# Side-chain choices in a minibinder against ribosomal RNA large subunit methyltransferase H

The target was ribosomal RNA large subunit methyltransferase H from Acidobacteriaceae: MAIQVTLLSVRPGAAHHPSLEAVAQDYLQRCGKTLPSTARVFRTEKMLMEFINDEKRAGAALFWIADLGGKSLDSIAFAERIREARDNGIRRLMLAIGPADGWSDEARKSADLRISLGAMTLPHELAWLVLSEQIYRASTILQGHPYHLGH

The starting binder had 78 residues: SKALKKKIKSDKKKVKKILKKLQKARGKDPKKFQKLQRELVEVLKKSALSFTYMMDVILAFAIIFMGAGPLDVDEFLS

Folding the sequences together gives this model.
Amino acid sequence: MAIQVTLLSVRPGAAHHPSLEAVAQDYLQRCGKTLPSTARVFRTEKMLMEFINDEKRAGAALFWIADLGGKSLDSIAFAERIREARDNGIRRLMLAIGPADGWSDEARKSADLRISLGAMTLPHELAWLVLSEQIYRASTILQGHPYHLGH
Amino acid sequence: SKALKKKIKSDKKKVKKILKKLQKARGKDPKKFQKLQRELVEVLKKSALSFTYMMDVILAFAIIFMGAGPLDVDEFLS
């Protein structure tokens, strides 16, 4: 049974960077049938949380956030968490990058897992690109593709 | 065109230089590391680099950021 991944972001304003977005979209598309992945951007945390709540009402879903105080997972551990979710019947995994000012306490309490990308902060653009690459890397680990071993 | 080829070559030099500085600053100078991250973003936004080359730059950055060991930037990014 497949699990869908949605990479989410809180990004106020209309400004975006099409060339960087194209790179992120390519990583997500490369996940293929092993880990079908899409992206969604919201202007506010409130809009993102409404989407999360709607998705959880519609079916078995998990909400994971990237957070500085979150759990540090290497790429294999990250992939195994996704495998466990799939094997437990989760149909959708929502992984979110928060607003520039950080997540609200409400969002942190709502999260099913808080993960850390590292000890240091990342600009929003790099966090988006790094997470899209990490989702792709997880898909290659799940299918046994040598990408992880060669990089 | 000659102008486009020159810009691509310049952009490659810029990203390689930033990545080498990032690797040197990692774990030693957090403020410089943060500044260099923003510089990398700005160069990528304005670059004429190919889609595939940009993917390799992001991969190199991820390796450096996660501390997965020393990276030979010049060998990794031809």

The site centred on a hydrophobic helical surface formed by target Val23, Leu126, Leu129 and Val130. The target's loop from Leu117 to Pro123 ran alongside it, and its polar His17, Glu125, Glu133, Arg137 and His151 lay around the edges. The binder met this surface with helices 2 and 3.

Nothing here was measured: the structures were computed, and every binding outcome was inferred from them. Each mutant was built on and compared with the parent sequence, meaning the best binder up to that point.

## Helix 2 and the edges of the site

K45A/F76Q versus the parent sequence gave the mutant a large advantage in predicted binding. On binder helix 2, Lys45 had made a hydrogen bond to target His17 and a salt bridge with Glu125. Ala45 gave those up, sat against target His17 and Leu20, and hydrogen-bonded through its backbone to Ser19. The small side chain may have let the helix settle closer.

In the binder's tail, Phe76 had only grazed target His151, and Gln76 found no lasting partner. Binder Arg26 also picked up target Met120. The two changes could not be credited separately, and both were carried forward.

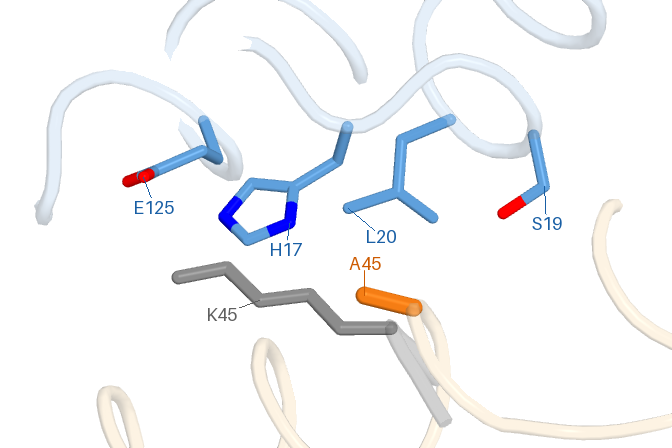
K45A beside target His17, Ser19, Leu20 and Glu125, with the old side chain gray, the new one orange and target residues blue. Each close-up shows one of several predicted models, with close polar atoms joined by dashes; only those that persist from model to model count as bonds in the text.

Following A45H/L59H, predicted affinity decreased relative to the parent sequence. Binder His45 hydrogen-bonded to target His17 but lacked alanine's contacts with Ser19 and Leu20. On helix 3, His59 traded leucine's contact with target His151 for a hydrogen bond to Arg137 and contact with Tyr147, while binder Arg26 and Met66 lost target Met120 and Gln134, respectively. The new polar contacts apparently did not repay the lost fit.

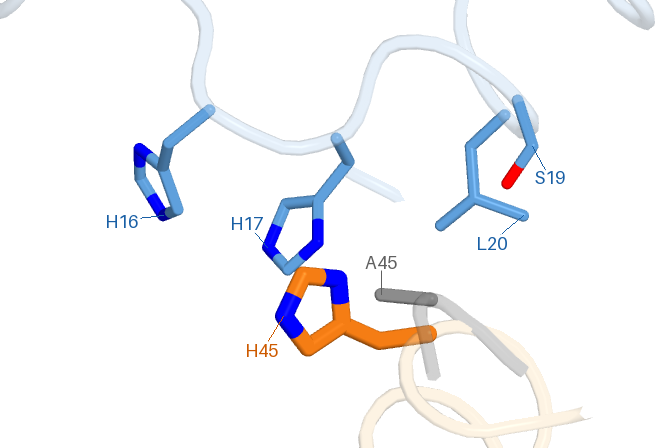
A45H with target His16, His17, Ser19 and Leu20.

There was reason to expect that Q34E/M55P made binding much weaker. Glu34 on binder helix 2 lost glutamine's hydrogen bond to target Thr121. Met55 on helix 3 had lain across target Asp26, Tyr27 and Arg30, with a backbone hydrogen bond to Tyr27, whereas Pro55 merely touched Tyr27. Proline lacks the amide hydrogen a helix uses, so distortion of helix 3 was plausible, although either change could have contributed.

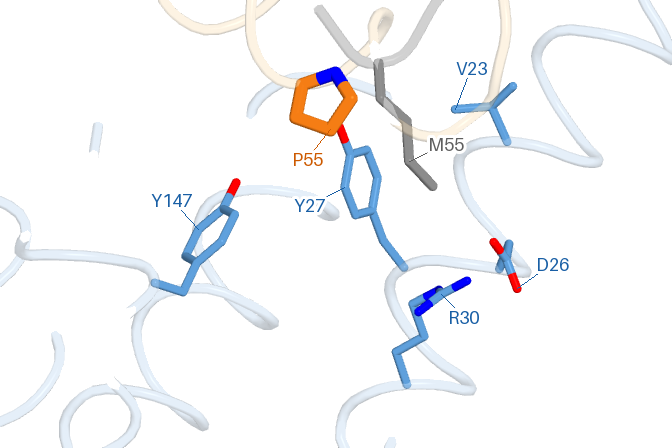
M55P with target Val23, Asp26, Tyr27, Arg30 and Tyr147.

When R26I/R38L went into the binder, predicted affinity held. Ile26, in a binder loop, dropped arginine's contact with target Met120. Leu38 on helix 2 exchanged a salt bridge to target Glu125 for packing against Pro123. Neither arginine looked essential, but the parent sequence stayed as it was.

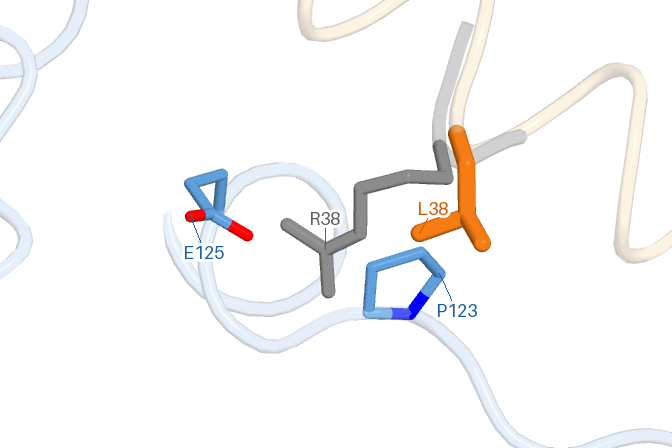
R38L with target Pro123 and Glu125.

## The hydrophobic centre and the adjoining loop

Against R38K/F65P, the parent sequence had a large advantage in predicted binding. Binder Arg38 had paired with target Glu125, and Phe65 on helix 3 had covered target Leu117, Gly118, Met120 and Leu122. The mutant could not be placed reliably on the target, so its contacts were unknown. Since lysine kept the charge, the likelier culprit was proline, which removed a broad ring and could disrupt the helix.

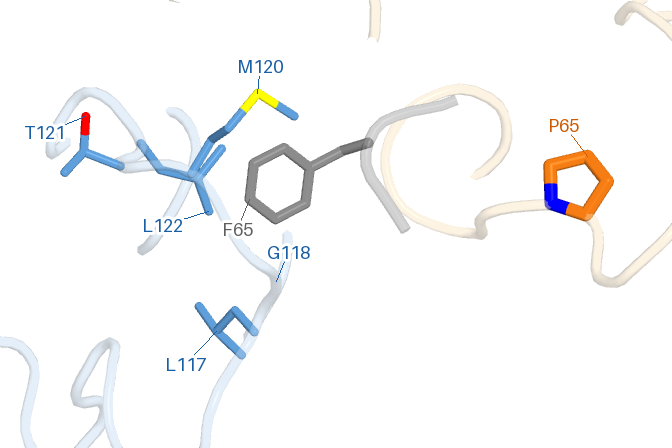
F65P laid onto the parent's pose, with target Leu117, Gly118, Met120, Thr121 and Leu122.

Modelled affinity decreased sharply following F61Q. Phe61 on binder helix 3 had reached target Leu122, Leu126 and Val130, and Gln61 kept only Leu126. Binder Gln37 also lost its hydrogen bond to the backbone of target Thr121. This single change suggested that the patch needed a large nonpolar partner, since an amide covers less surface and is costly to bury.

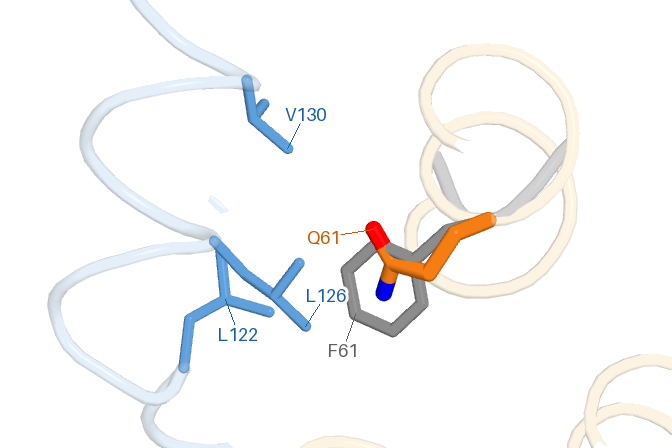
F61Q with target Leu122, Leu126 and Val130.

F33V/F61Y was expected to make binding weaker. Val33 on binder helix 2 no longer reached target Met120 as phenylalanine had. Binder Tyr61 retained target Leu122, Leu126 and Val130, yet binder Gln34 and Gln37 lost their hydrogen bonds to target Thr121. The cost could have come from the missing ring at 33, a hydroxyl in greasy surroundings at 61, or both.

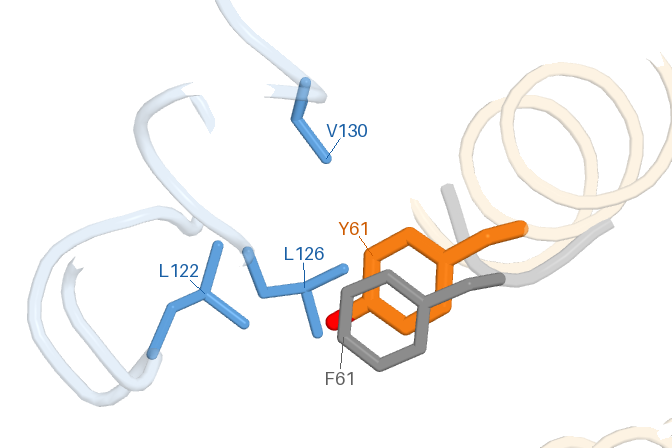
F61Y with target Leu122, Leu126 and Val130.

With Q37I/V41A in helix 2, computed affinity fell steeply. Binder Gln37 had hydrogen-bonded to the backbone of target Thr121 while resting on Pro123 and Leu126. Ile37 touched target Leu122 and Pro123, but its side chain could not form that bond. Binder Val41 had contacted target Glu125 and Leu126, and the shorter Ala41 kept only Leu126. Hydrogen bonds from binder Gln34 and Ala45 vanished too, suggesting a looser fit along the helix.

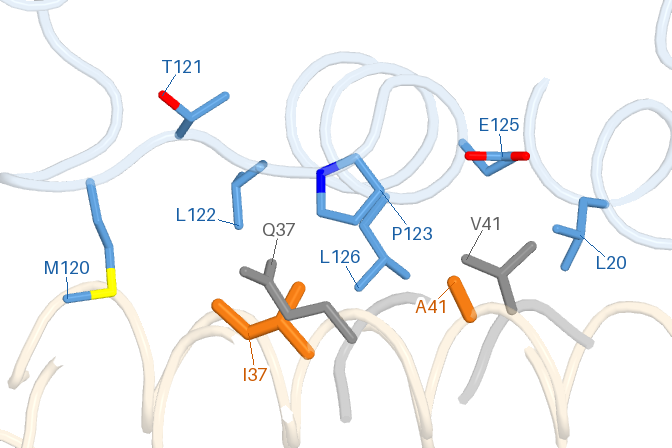
Q37I/V41A with target Thr121, Leu122, Pro123, Glu125 and Leu126.

Q37L/V41Y versus the parent sequence came out heavily in the parent's favor for predicted binding. Binder Leu37 lay against target Leu122, Pro123 and Leu126, again without the bond to Thr121. Tyr41 kept valine's partners and added target His17 and Leu20, so touching more residues was not enough. The lost bond was a plausible cause shared with the previous mutant, though position 41 changed in both.

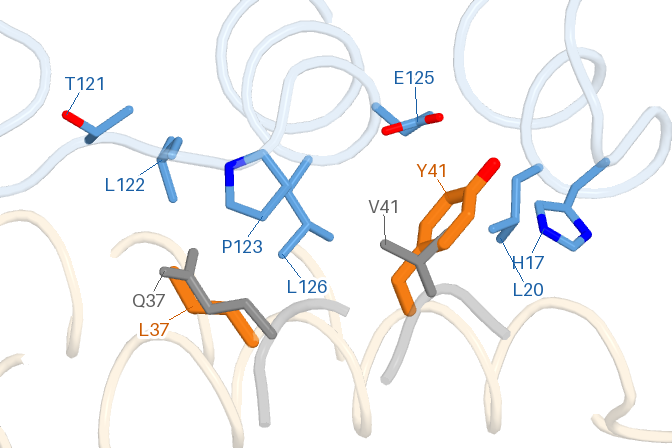
Q37L/V41Y with target His17, Leu20, Thr121, Pro123, Glu125 and Leu126.

## The middle of helix 3 and its neighbors on helix 2

Following L59A, predicted affinity increased greatly. Binder Leu59 had touched target His151, whereas Ala59 sat against Glu133. Next door, binder Ile58 gained target Tyr27 and Glu133, and binder Phe51 gained target Val23, although Arg26 in the binder loop let go of target Met120. Removing bulk probably let helix 3 seat more closely, which also fitted the poorer showing of the His59 mutant. L59A joined the parent sequence.

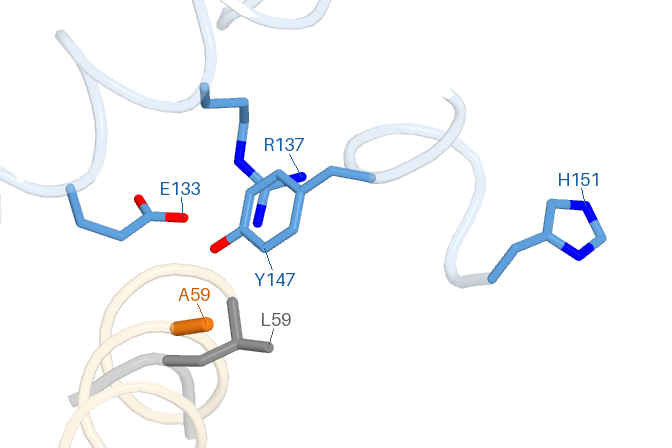
L59A with target Glu133, Arg137, Tyr147 and His151.

There was reason to expect much weaker binding from F33W/L40S. Binder Trp33 kept the contact with target Met120, and Ser40, like leucine, only brushed target Leu126. The larger shifts were on helix 3, where binder Phe61 lost target Leu122 and Leu126 while binder Phe65 gained target Leu126 and Val130. A bulkier ring or the loss of leucine may have altered how the binder's helices packed together.

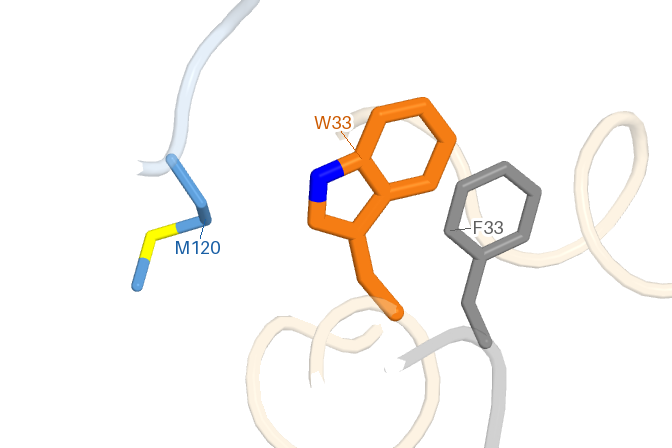
F33W with target Met120.

When V41I/I58K was put into the binder, predicted affinity fell a long way. Binder Val41 had contacted target Glu125 and Leu126, and Ile58 had nestled among target Tyr27, Leu129 and Glu133. No trustworthy complex emerged for the mutant. Burying lysine's charge beside target Leu129 may have cost more than Glu133 could repay, but crowding at 41 was not excluded.

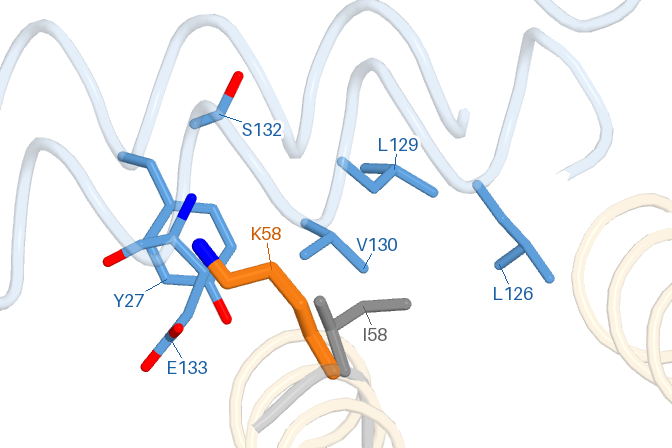
I58K laid onto the parent's pose, with target Tyr27, Leu126, Leu129, Val130 and Glu133.

L40I versus the parent sequence was a tie in predicted binding, and the change was not kept. Both side chains only skimmed target Leu126, consistent with a peripheral position where similar hydrophobic residues served equally well.

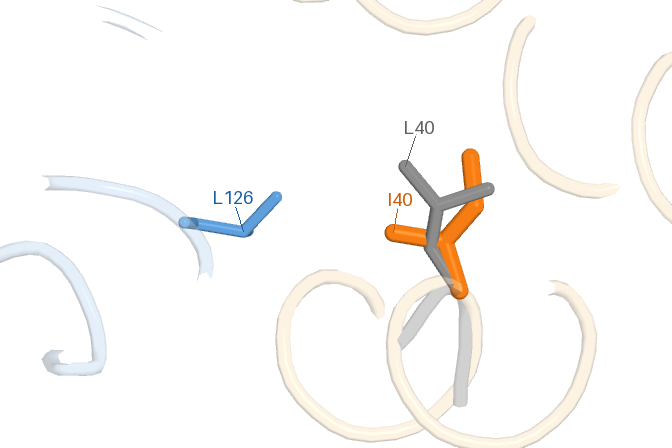
L40I with target Leu126.

## Along helix 3 and the flanking contacts

Modelled affinity increased following F51I/F65Y. Near the start of helix 3, Ile51 kept phenylalanine's contacts with target Ala22, Val23 and Asp26. Binder Tyr65 preserved the ring's packing on target Leu117, Gly118, Met120 and Leu122, and added hydrogen bonds to the backbone of Gly118 and Met120. Binder Met66 also gained target Asp74 and Leu117.

Loops often leave backbone groups free to pair with a hydroxyl, making tyrosine the more apparent explanation, though it was never tested alone. Both changes entered the parent sequence.

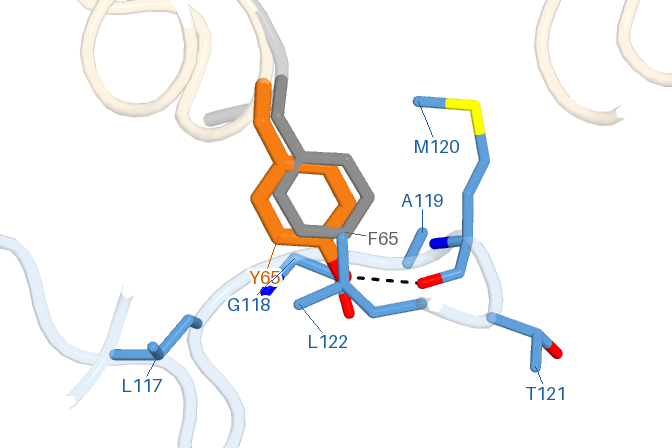
F65Y with the target loop from Leu117 to Leu122.

L44M was expected to make binding neither stronger nor weaker. Leu44 on binder helix 2 had made glancing contact with target Ser19 and Leu20, and Met44 rested more fully on Leu20. This looked like an even trade at the rim, and leucine stayed.

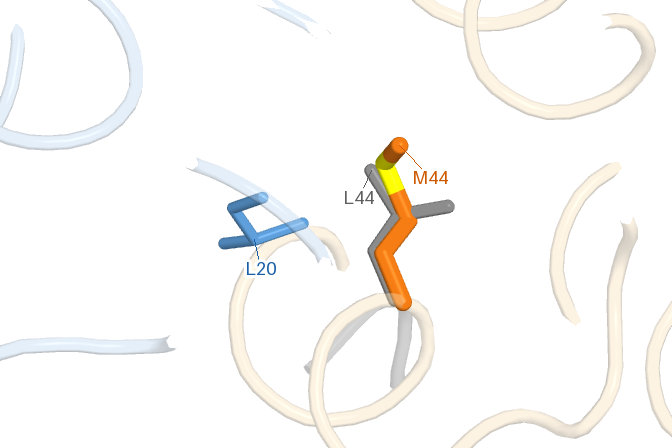
L44M with target Leu20.

Once Q37K/A59L was in the binder, computed affinity fell sharply. In the parent, binder Gln37 had bonded to the backbone of target Thr121, and Ala59 had fitted against target Glu133. The mutant's placement was too uncertain to read contacts from. Restoring Leu59 reversed a strongly favorable change, so any further cost from Lys37 could not be separated out.

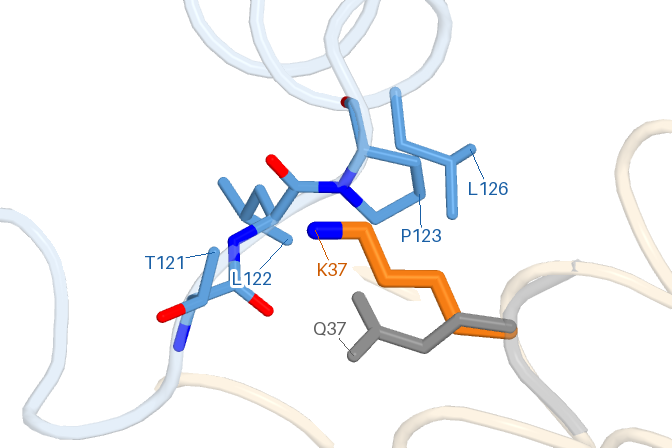
Q37K laid onto the parent's pose, with target Thr121, Leu122, Pro123 and Leu126.

M66H versus the parent sequence left the predicted binding advantage with the parent. Binder Met66 had spanned target Asp74, Leu117 and Gln134, and His66 replaced that packing with a hydrogen bond to the backbone of Leu117. Binder Ile58, Ala59 and Ile63 lost target Tyr27, Glu133 and His151, respectively. A long, flexible side chain seemed to suit this spot better than a rigid polar ring.

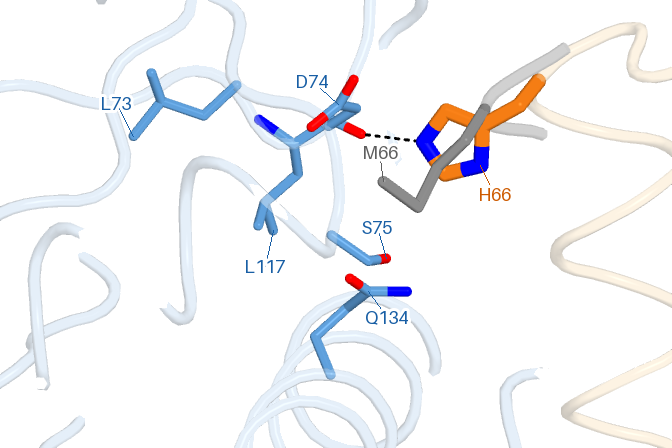
M66H with target Leu73, Asp74, Ser75, Leu117 and Gln134.

Following M55Y/L71Q, predicted affinity decreased. Binder Tyr55 retained methionine's contacts with target Tyr27 and Arg30 but lost Asp26. Nearby, binder Ile51 lost target Ala22 and binder Met54 lost target Val23, as though the ring had nudged this end of the helix away. In the binder's tail, Gln71 gave up leucine's faint contact with target His151, which may also have mattered.

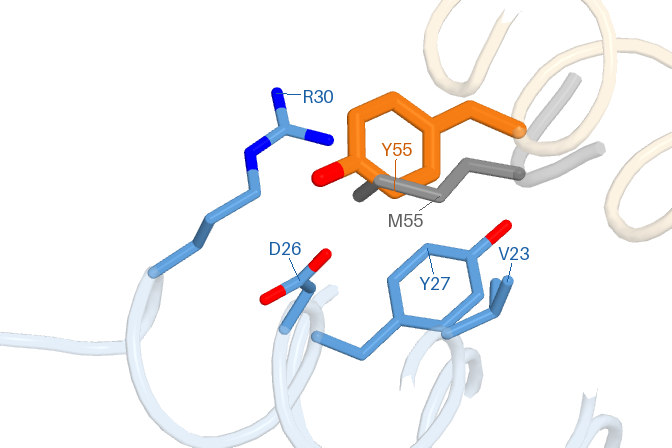
M55Y with target Val23, Asp26, Tyr27 and Arg30.

There was reason to expect that M55I/M66T made binding weaker. Binder Ile55 kept all of methionine's partners, but Thr66 lost target Asp74 and scarcely reached Leu117 and Gln134. Binder Tyr65 also lost target Leu117, and binder Ile51 lost target Asp26. Shorter reach at 66 would agree with the M66H result, though isoleucine could have shared the blame.

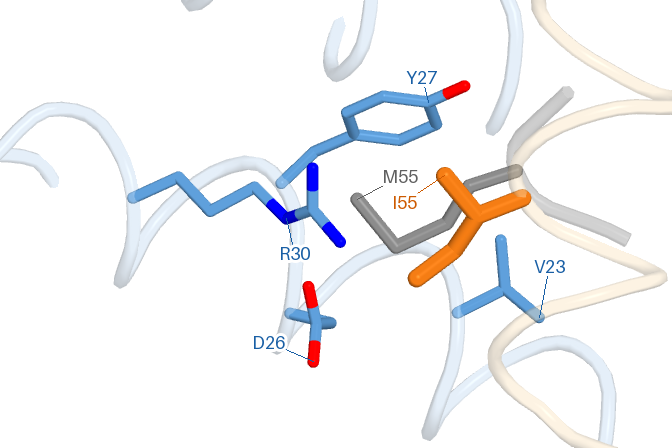
M55I with target Val23, Asp26, Tyr27 and Arg30.

## The whole interface

The best design carried K45A/F51I/L59A/F65Y/F76Q and was predicted to bind far better than the start, in a confidently modelled complex.

Its sequence was: SKALKKKIKSDKKKVKKILKKLQKARGKDPKKFQKLQRELVEVLAKSALSITYMMDVIAAFAIIYMGAGPLDVDEQLS

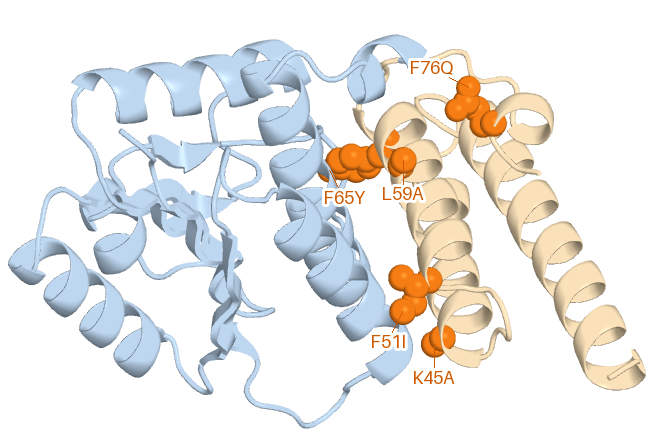
The final complex, with the target pale blue, the binder pale orange and side chains that differ from the start shown as orange spheres.

The predictions favored a hydrophobic face on binder helix 3, with Phe61 over target Leu122, Leu126 and Val130, and Ile58 against target Leu129. They preferred a small alanine at binder position 59 and a flexible methionine at 66. On the less direct evidence of paired changes, they also favored binder Phe33, Val41, Ala45 and Met55, along with Gln37 and Tyr65 to hydrogen-bond to the target loop's backbone. Binder positions 26 and 38 tolerated the hydrophobic replacements tried, and 40 and 44 accepted conservative ones.

The modelled results argued against proline in helix 3, glutamine or lysine in the hydrophobic centre, bulk at 59, and replacing Gln37. New hydrogen bonds accompanied better predicted binding when the surrounding packing survived, as at Tyr65, but did not make up for lost packing, as at His66.